The target is a response regulator from Albibacillus kandeliae.

Target sequence: MQIQRGTEFGEQLYLMRVLHVDDDEFIGELVRMSLVELGGFEVLQCTDGQSAISAVETFRPQVLLLDFNMPGMTGAEVLSAIREKAEFQDTPALFLTAICSDKLTEELAGLKVSKVITKPVDFIKLPEMVKEACKTRS

Starting minibinder: SEEEREERRRRRRERIKQAIANLEQFIQFARIKVEAEDDPEKREEMKRSYLKKFVKYASKFGGDPEAFEDVLLEFLEVIMQ

Predicted complex (target, then binder):
């Protein structure tokens, strides 16, 4: 049996790909460390919405992790743009937000969102939350 | 104007509060990672790397260094000692 990079011997033979979009580089780094080192995910970190939209067809994420409040393009706008592409219409999406308000909840209600996580992020539990979102896709 | 200055100060205080909360979660993550590393040399390298990340992040808020004093002491007690 051959062991591939990013998999444990005999138990896991693949990496799930996460596209993370957040303009805060520190949060991005910690999310990446959590998902890669504890969760065994492959992660692409983008600091703005346009970069994420441009990368999606090449990276082909299996789950999206989006900050809502970003300069220029909100996470909701990024999700809508990615889902215009047929391949990604059903890709699970989780949002990270510093504030969970009624307005934020209403803006996301018209979007199919797997979970909204309030910052500060529990970096120990984050990999489990992402794995759960992947499992609940129909 | 004074209204604009007060709003900027309020936003700064909120960002600092969130940064401290993020650092507290980082400490819990860092503790788990450090405790799981069996190689003493890699463990010490890991501690130093996490300290650098902590300091780099906190330095973005250098206009209020007292705000980070307690969380830095927690990092030193939990991670470095």
């Amino acid at each position: 049996m051959q062991i591939q990079r990013g998999t444990e011997f005999g138990e896991q033979l693949y990496l799930m790909r996460v596209l993370h979009v957040d303009d805060d580089e520190f949060i991005g780094e910690l999310v990446r460390m959590s998902l890669v080192e504890l969760g065994g995910f492959e992660v692409l970190q983008c600091t703005d919405g346009q970069s994420a939209i441009s990368a999606v067809e090449t990276f082909r994420p299996q789950v999206l992790l989006l900050d809502f409040n970003m300069p220029g393009m909100t996470g909701a706008e990024v999700l809508s743009a990615i889902r215009e592409k047929a391949e990604f219409q059903d890709t699970p999406a989780l949002f990270l937000t510093a504030i969970c308000s009624d307005k934020l909840t209403e803006e996301l209600a018209g979007l199919k969102v797997s979970k909204v996580i309030t910052k500060p992020v529990d970096f120990i539990k984050l990999p489990e939350m992402v794995k759960e979102a992947c499992k609940t896709r129909s | 104007s004074e209204e604009e200055r007060e709003e900027r100060r309020r936003r700064r205080r909120e960002r600092i509060k969130q940064a401290i909360a993020n650092l507290e979660q980082f400490i819990q993550f860092a503790r788990i990672k450090v405790e799981a590393e069996d190689d003493p040399e890699k463990r010490e390298e890991m501690k130093r790397s996490y300290l650098k990340k902590f300091v780099k992040y906190a330095s973005k808020f250098g206009g209020d260094p007292e705000a980070f004093e307690d969380v830095l002491l927690e990092f030193l007690e939990v991670i470095m000692q």

All structures and binding effects here are computed estimates, and none has been tested experimentally.

## Step 1: K53Q

Taken alone, the K53Q variant is predicted to bind less tightly than the starting design. On binder helix 2, K53 lies against target E29 and M33 and forms a salt bridge with E29. Glutamine only grazes that patch. Binder Y57 gains a hydrogen bond to target D24, apparently too little to replace the charge pair.

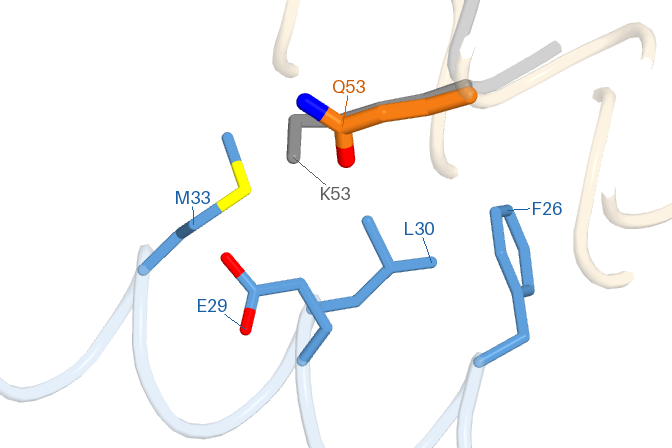
K53Q beside target F26, E29, L30 and M33, with the old side chain gray, the new one orange and target residues blue. Only one of the repeated predictions is pictured each time, with dashes for its possible hydrogen bonds; the text counts only contacts that most of the models share.

## Step 2: L23V

With L23V, the binder is predicted to hold the target far less firmly. Leucine on helix 1 rests against target F26, whereas the shorter valine probably lacks the reach to cover that ring.

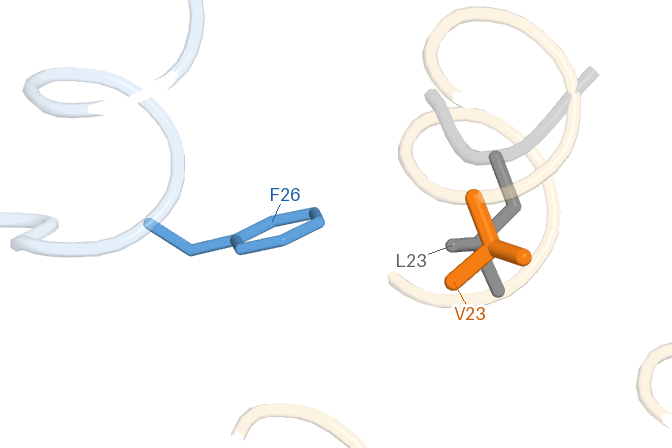
L23V beside target F26.

## Step 3: Y57E

Computed for Y57E: tighter binding, making this the current lead. The helix 2 glutamate keeps tyrosine's contact with target F26 but sits near the like-charged D24, so local chemistry hardly explains the gain. Adjustments on helix 1 may contribute. Binder N22 moves from target I27 to F26 and L30, while binder Q25 trades packing against target P120 and V121 for a hydrogen bond to the V121 backbone.

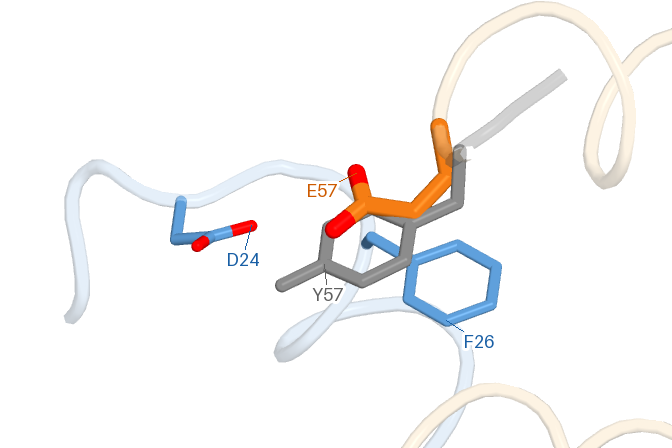
Y57E beside target D24 and F26.

## Step 4: R11M, Q25S, E57K

The variant combining R11M, Q25S and E57K is expected to bind far less tightly than the current lead, and it cannot be placed reliably on the target. Binder R11, on helix 1, has no lasting contact to lose, but Q25 hydrogen-bonds to the target backbone at V121 and F123, and E57 touches target F26. Serine may be too short for those bonds, though no single swap can be blamed.

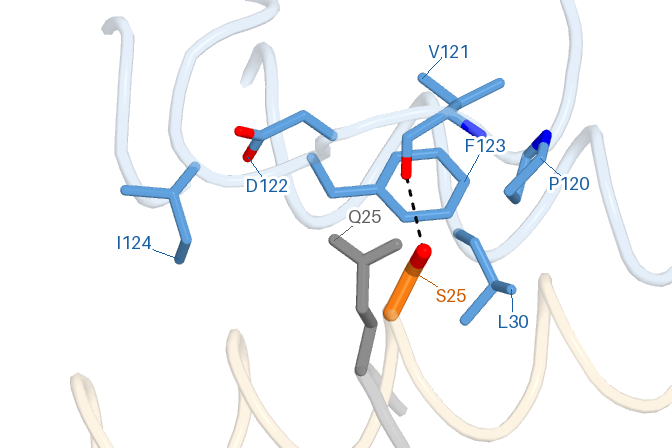
Q25S beside target L30 and the P120 to I124 loop.

## Step 5: Q18F, L23V, F29Y

With Q18F, L23V and F29Y on helix 1, the modeled hold is much weaker. Position 18 shifts from target K119 to A98 and P120, and valine again nearly loses target F26. Binder F29 nestles among target L30, M33, S34, L38, F123 and I124. Tyrosine keeps only M33 and L38 of these and hydrogen-bonds to target E37. L23V is already costly alone, so the other swaps are hard to judge.

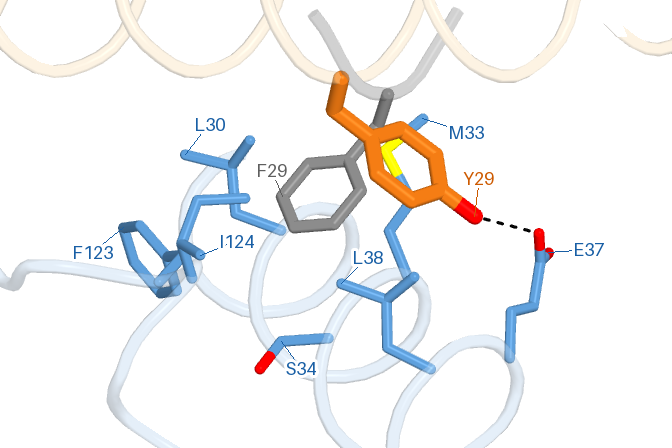
F29Y among target L30, M33, S34, E37, L38, F123 and I124.

## Step 6: Q25I, K33D, K53R

Computed for Q25I, K33D and K53R together: much weaker binding, with the binder shifted. Isoleucine still touches target F123, but its side chain cannot hydrogen-bond to the backbone. Aspartate at helix 1 position 33 turns a salt bridge with target E37 into a clash of like charges, while arginine preserves the bridge to target E29. The first two look the likelier causes, but neither is isolated.

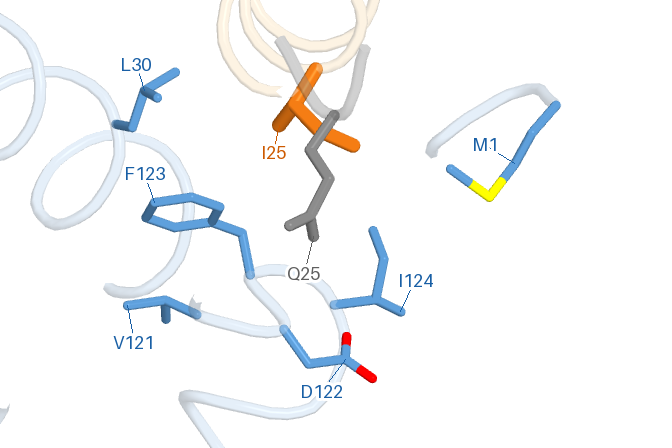
Q25I near target L30, V121, D122, F123 and I124.

## Step 7: F29Y

Taken alone, the F29Y variant is predicted to bind far less tightly than the current lead. The new hydroxyl reaches the backbone of target F123 and I124, and binder K60 pairs with target D24, but the ring loses target L30 and S34. This largely hydrophobic pocket seems to accommodate the extra polar group poorly, even with hydrogen bonds available.

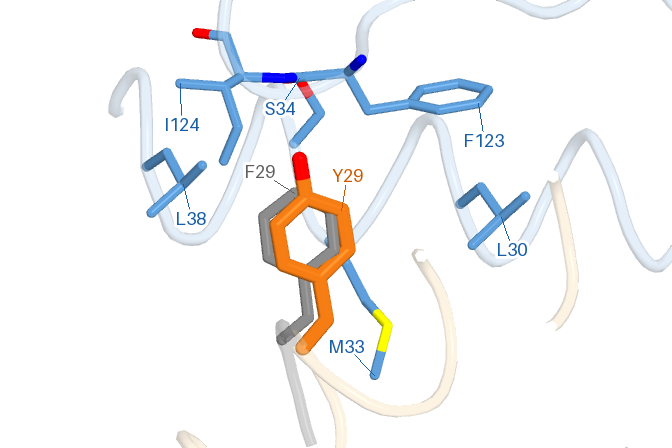
F29Y among target L30, M33, S34, L38, F123 and I124.

## Step 8: A21T, F26Y, K33P

With A21T, F26Y and K33P on helix 1, the binder is expected to grip less firmly. Threonine keeps alanine's contact with target P120. Tyrosine retains target F26, L30 and M33 but loses E29. Proline gives up the salt bridge to target E37 and could distort the helix, though the shares of the loss cannot be separated.

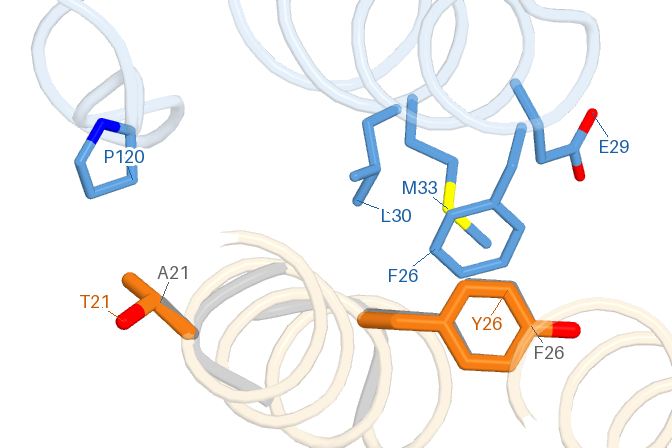
F26Y and A21T near target F26, E29, L30, M33 and P120.

## Step 9: F26L

Computed for F26L: weaker binding. Leucine still meets target F26, L30 and M33, but not E29. Binder F29 also loses target L30, and binder Q18 loses K119. Phenylalanine's broad ring probably fits this helical face better and helps seat its neighbors.

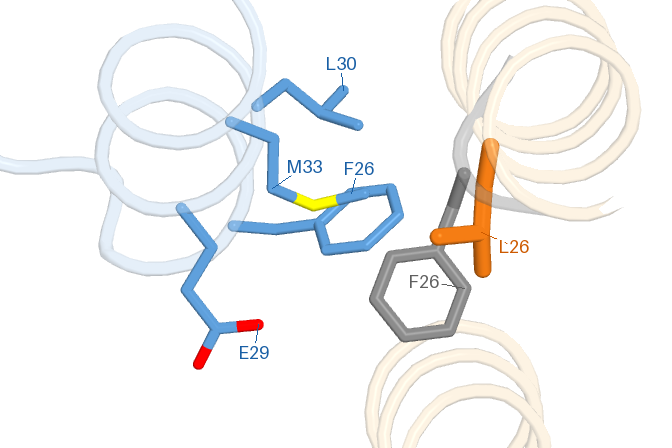
F26L against target F26, E29, L30 and M33.

## Step 10: N22R

The N22R variant is expected to bind far less tightly than the current lead. Arginine keeps asparagine's contacts with target F26 and L30 and adds I27, so lost contacts are not the explanation. Placing a large charged group against three hydrophobic residues may be the cost.

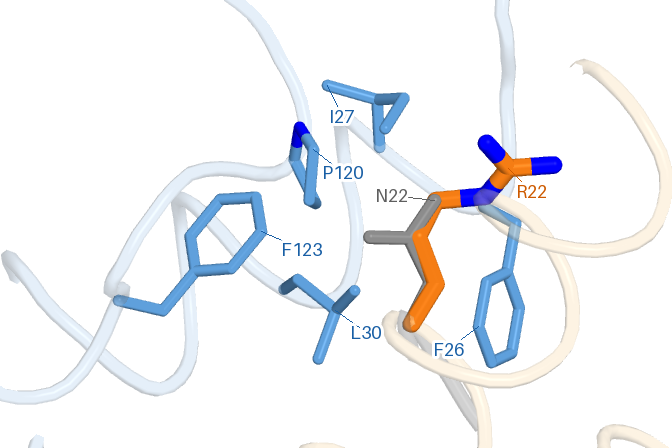
N22R near target F26, I27, L30, P120 and F123.

## Step 11: Q18K

With Q18K, the predicted hold is far weaker. Glutamine rests against target K119, while lysine merely brushes A98, K119 and P120, and binder F29 loses target L30. Repulsion between the two lysines is a plausible reason.

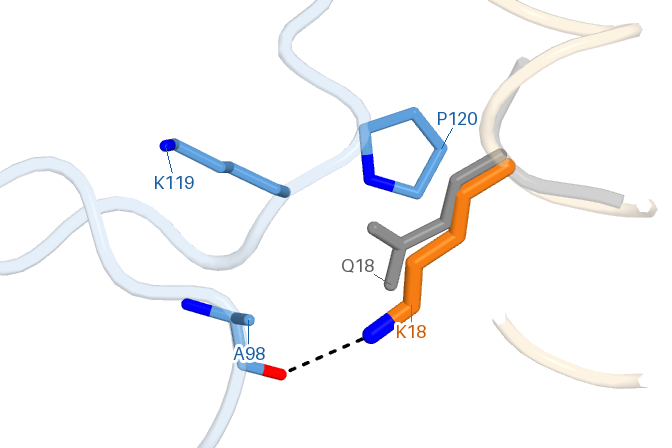
Q18K near target A98, K119 and P120.

## Step 12: E57L

Computed for E57L: much weaker binding, with no dependable placement. Leucine removes the like charge near target D24 and might seem a natural partner for target F26. The contacts leave the preference for glutamate unexplained.

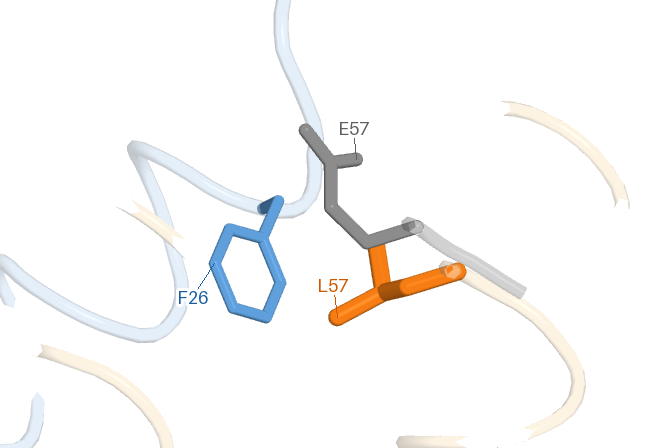
E57L beside target F26, with the variant laid onto the earlier design's pose.

## Step 13: K33T, Y50T, K56Y

The variant carrying K33T, Y50T and K56Y is predicted to bind far less tightly than the current lead, and its position on the target is uncertain. The swaps remove salt bridges from binder K33 to target E37 and from binder K56 to target E25, along with the Y50 ring that covers target M33. Losing support on both helices at once may be too much.

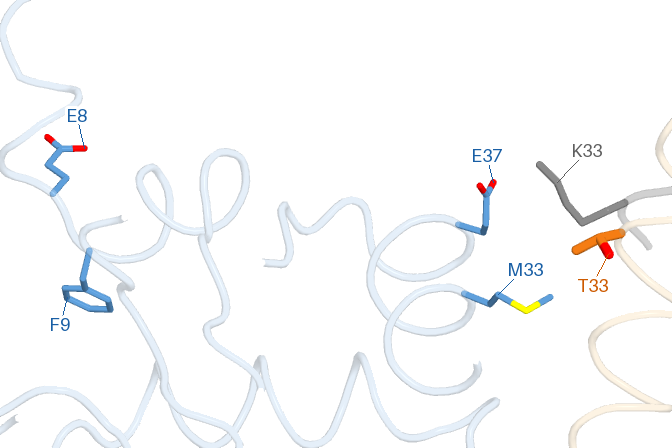
K33T near target E8, F9, M33 and E37.

## Step 14: K33F

With K33F, the binder is predicted to hold the target more firmly, and this becomes the current lead. Phenylalanine gives up the salt bridge but still lies against target E37 and now reaches target M33. Extending the hydrophobic interface appears to be worth more than that charge pair.

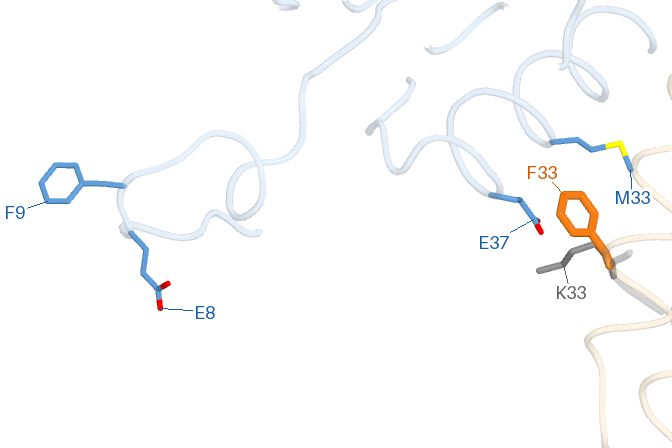
K33F near target E8, F9, M33 and E37.

## Step 15: R15E

Computed for R15E: essentially unaltered binding, so the current lead stays. Neither side chain at this helix 1 position makes a lasting target contact, which probably explains why reversing the charge matters so little.

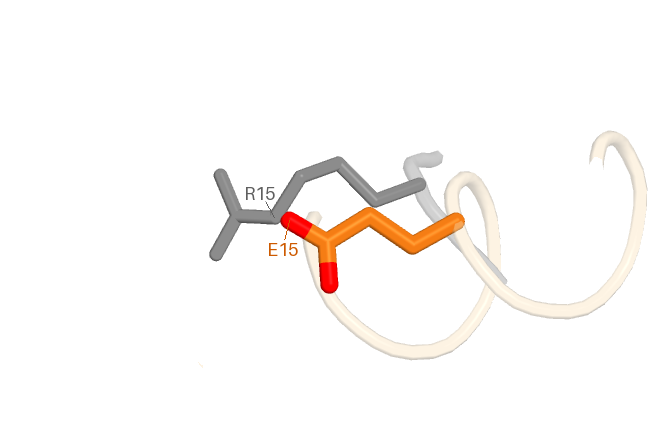
R15E, with no target residue close enough to be drawn.

## Step 16: Q18L, F29L, D38S

The variant combining Q18L, F29L and D38S is predicted to bind more tightly than the current lead, and it takes over. Where Q18 only skims the target, leucine settles against K119 and P120. L29 keeps just target M33 and I124 from the pocket, while neighboring binder F33 extends to target L38, perhaps compensating. Binder Q25 loses its bond to target V121, and loop position 38 of the binder stays clear of the interface. The gain belongs to the set as a whole.

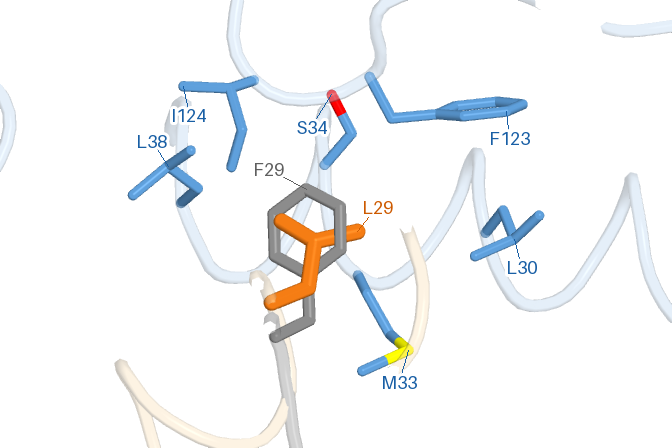
F29L among target L30, M33, S34, L38, F123 and I124.

## Step 17: Q25N

With Q25N, the modeled hold is about as firm, and the swap is not kept. Glutamine touches target D122 and F123 and hydrogen-bonds to the F123 backbone. Asparagine loses D122 but bonds to the backbone at both V121 and F123, so either amide seems to serve.

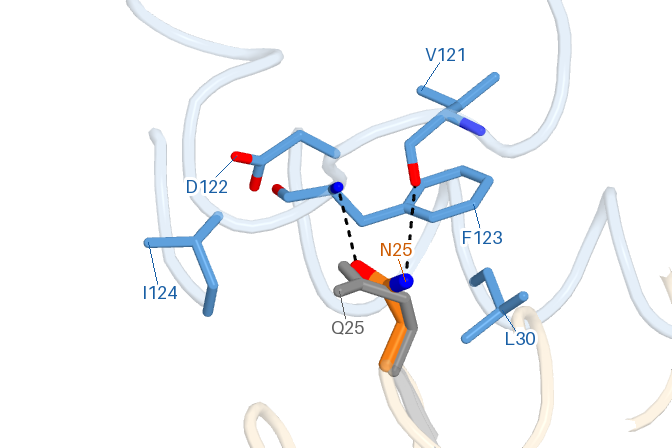
Q25N near target L30, V121, D122, F123 and I124.

## The resulting design

The best design comes from step 16 and carries Q18L, F29L, K33F, D38S and Y57E. It is predicted to bind far better than the start, with a confidently modeled interface.

Final sequence: SEEEREERRRRRRERIKLAIANLEQFIQLARIFVEAESDPEKREEMKRSYLKKFVKEASKFGGDPEAFEDVLLEFLEVIMQ

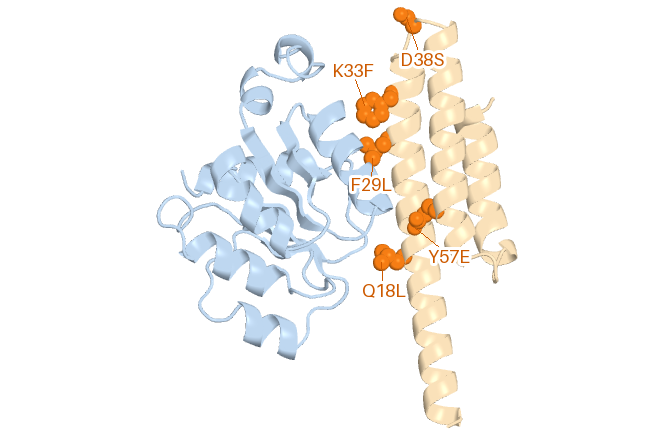
The final complex, with the target pale blue, the binder pale orange and side chains that differ from the start as orange spheres.

The predictions favor hydrophobic coverage of target F26, L30, M33 and L38, and of P120 and I124 in the adjoining loop. Binder helix 1 supplies most of it through the reach of L23, the rings of F26 and F33, and a nonpolar residue at 29, with Y50 on helix 2 also covering target M33. Leucines at 18 and 29 are supported only as part of a group of swaps.

Among the binder's polar positions, the models favor an amide at 25 for the target's loop backbone, lysine at 53 for target E29 and, for unclear reasons, glutamate at 57. The K56 bridge to target E25 persists but is never tested alone. They disfavor shortening L23, replacing the binder's F26 ring with leucine, adding a hydroxyl at 29, putting leucine at 57, and placing positive charge at 18 or 22.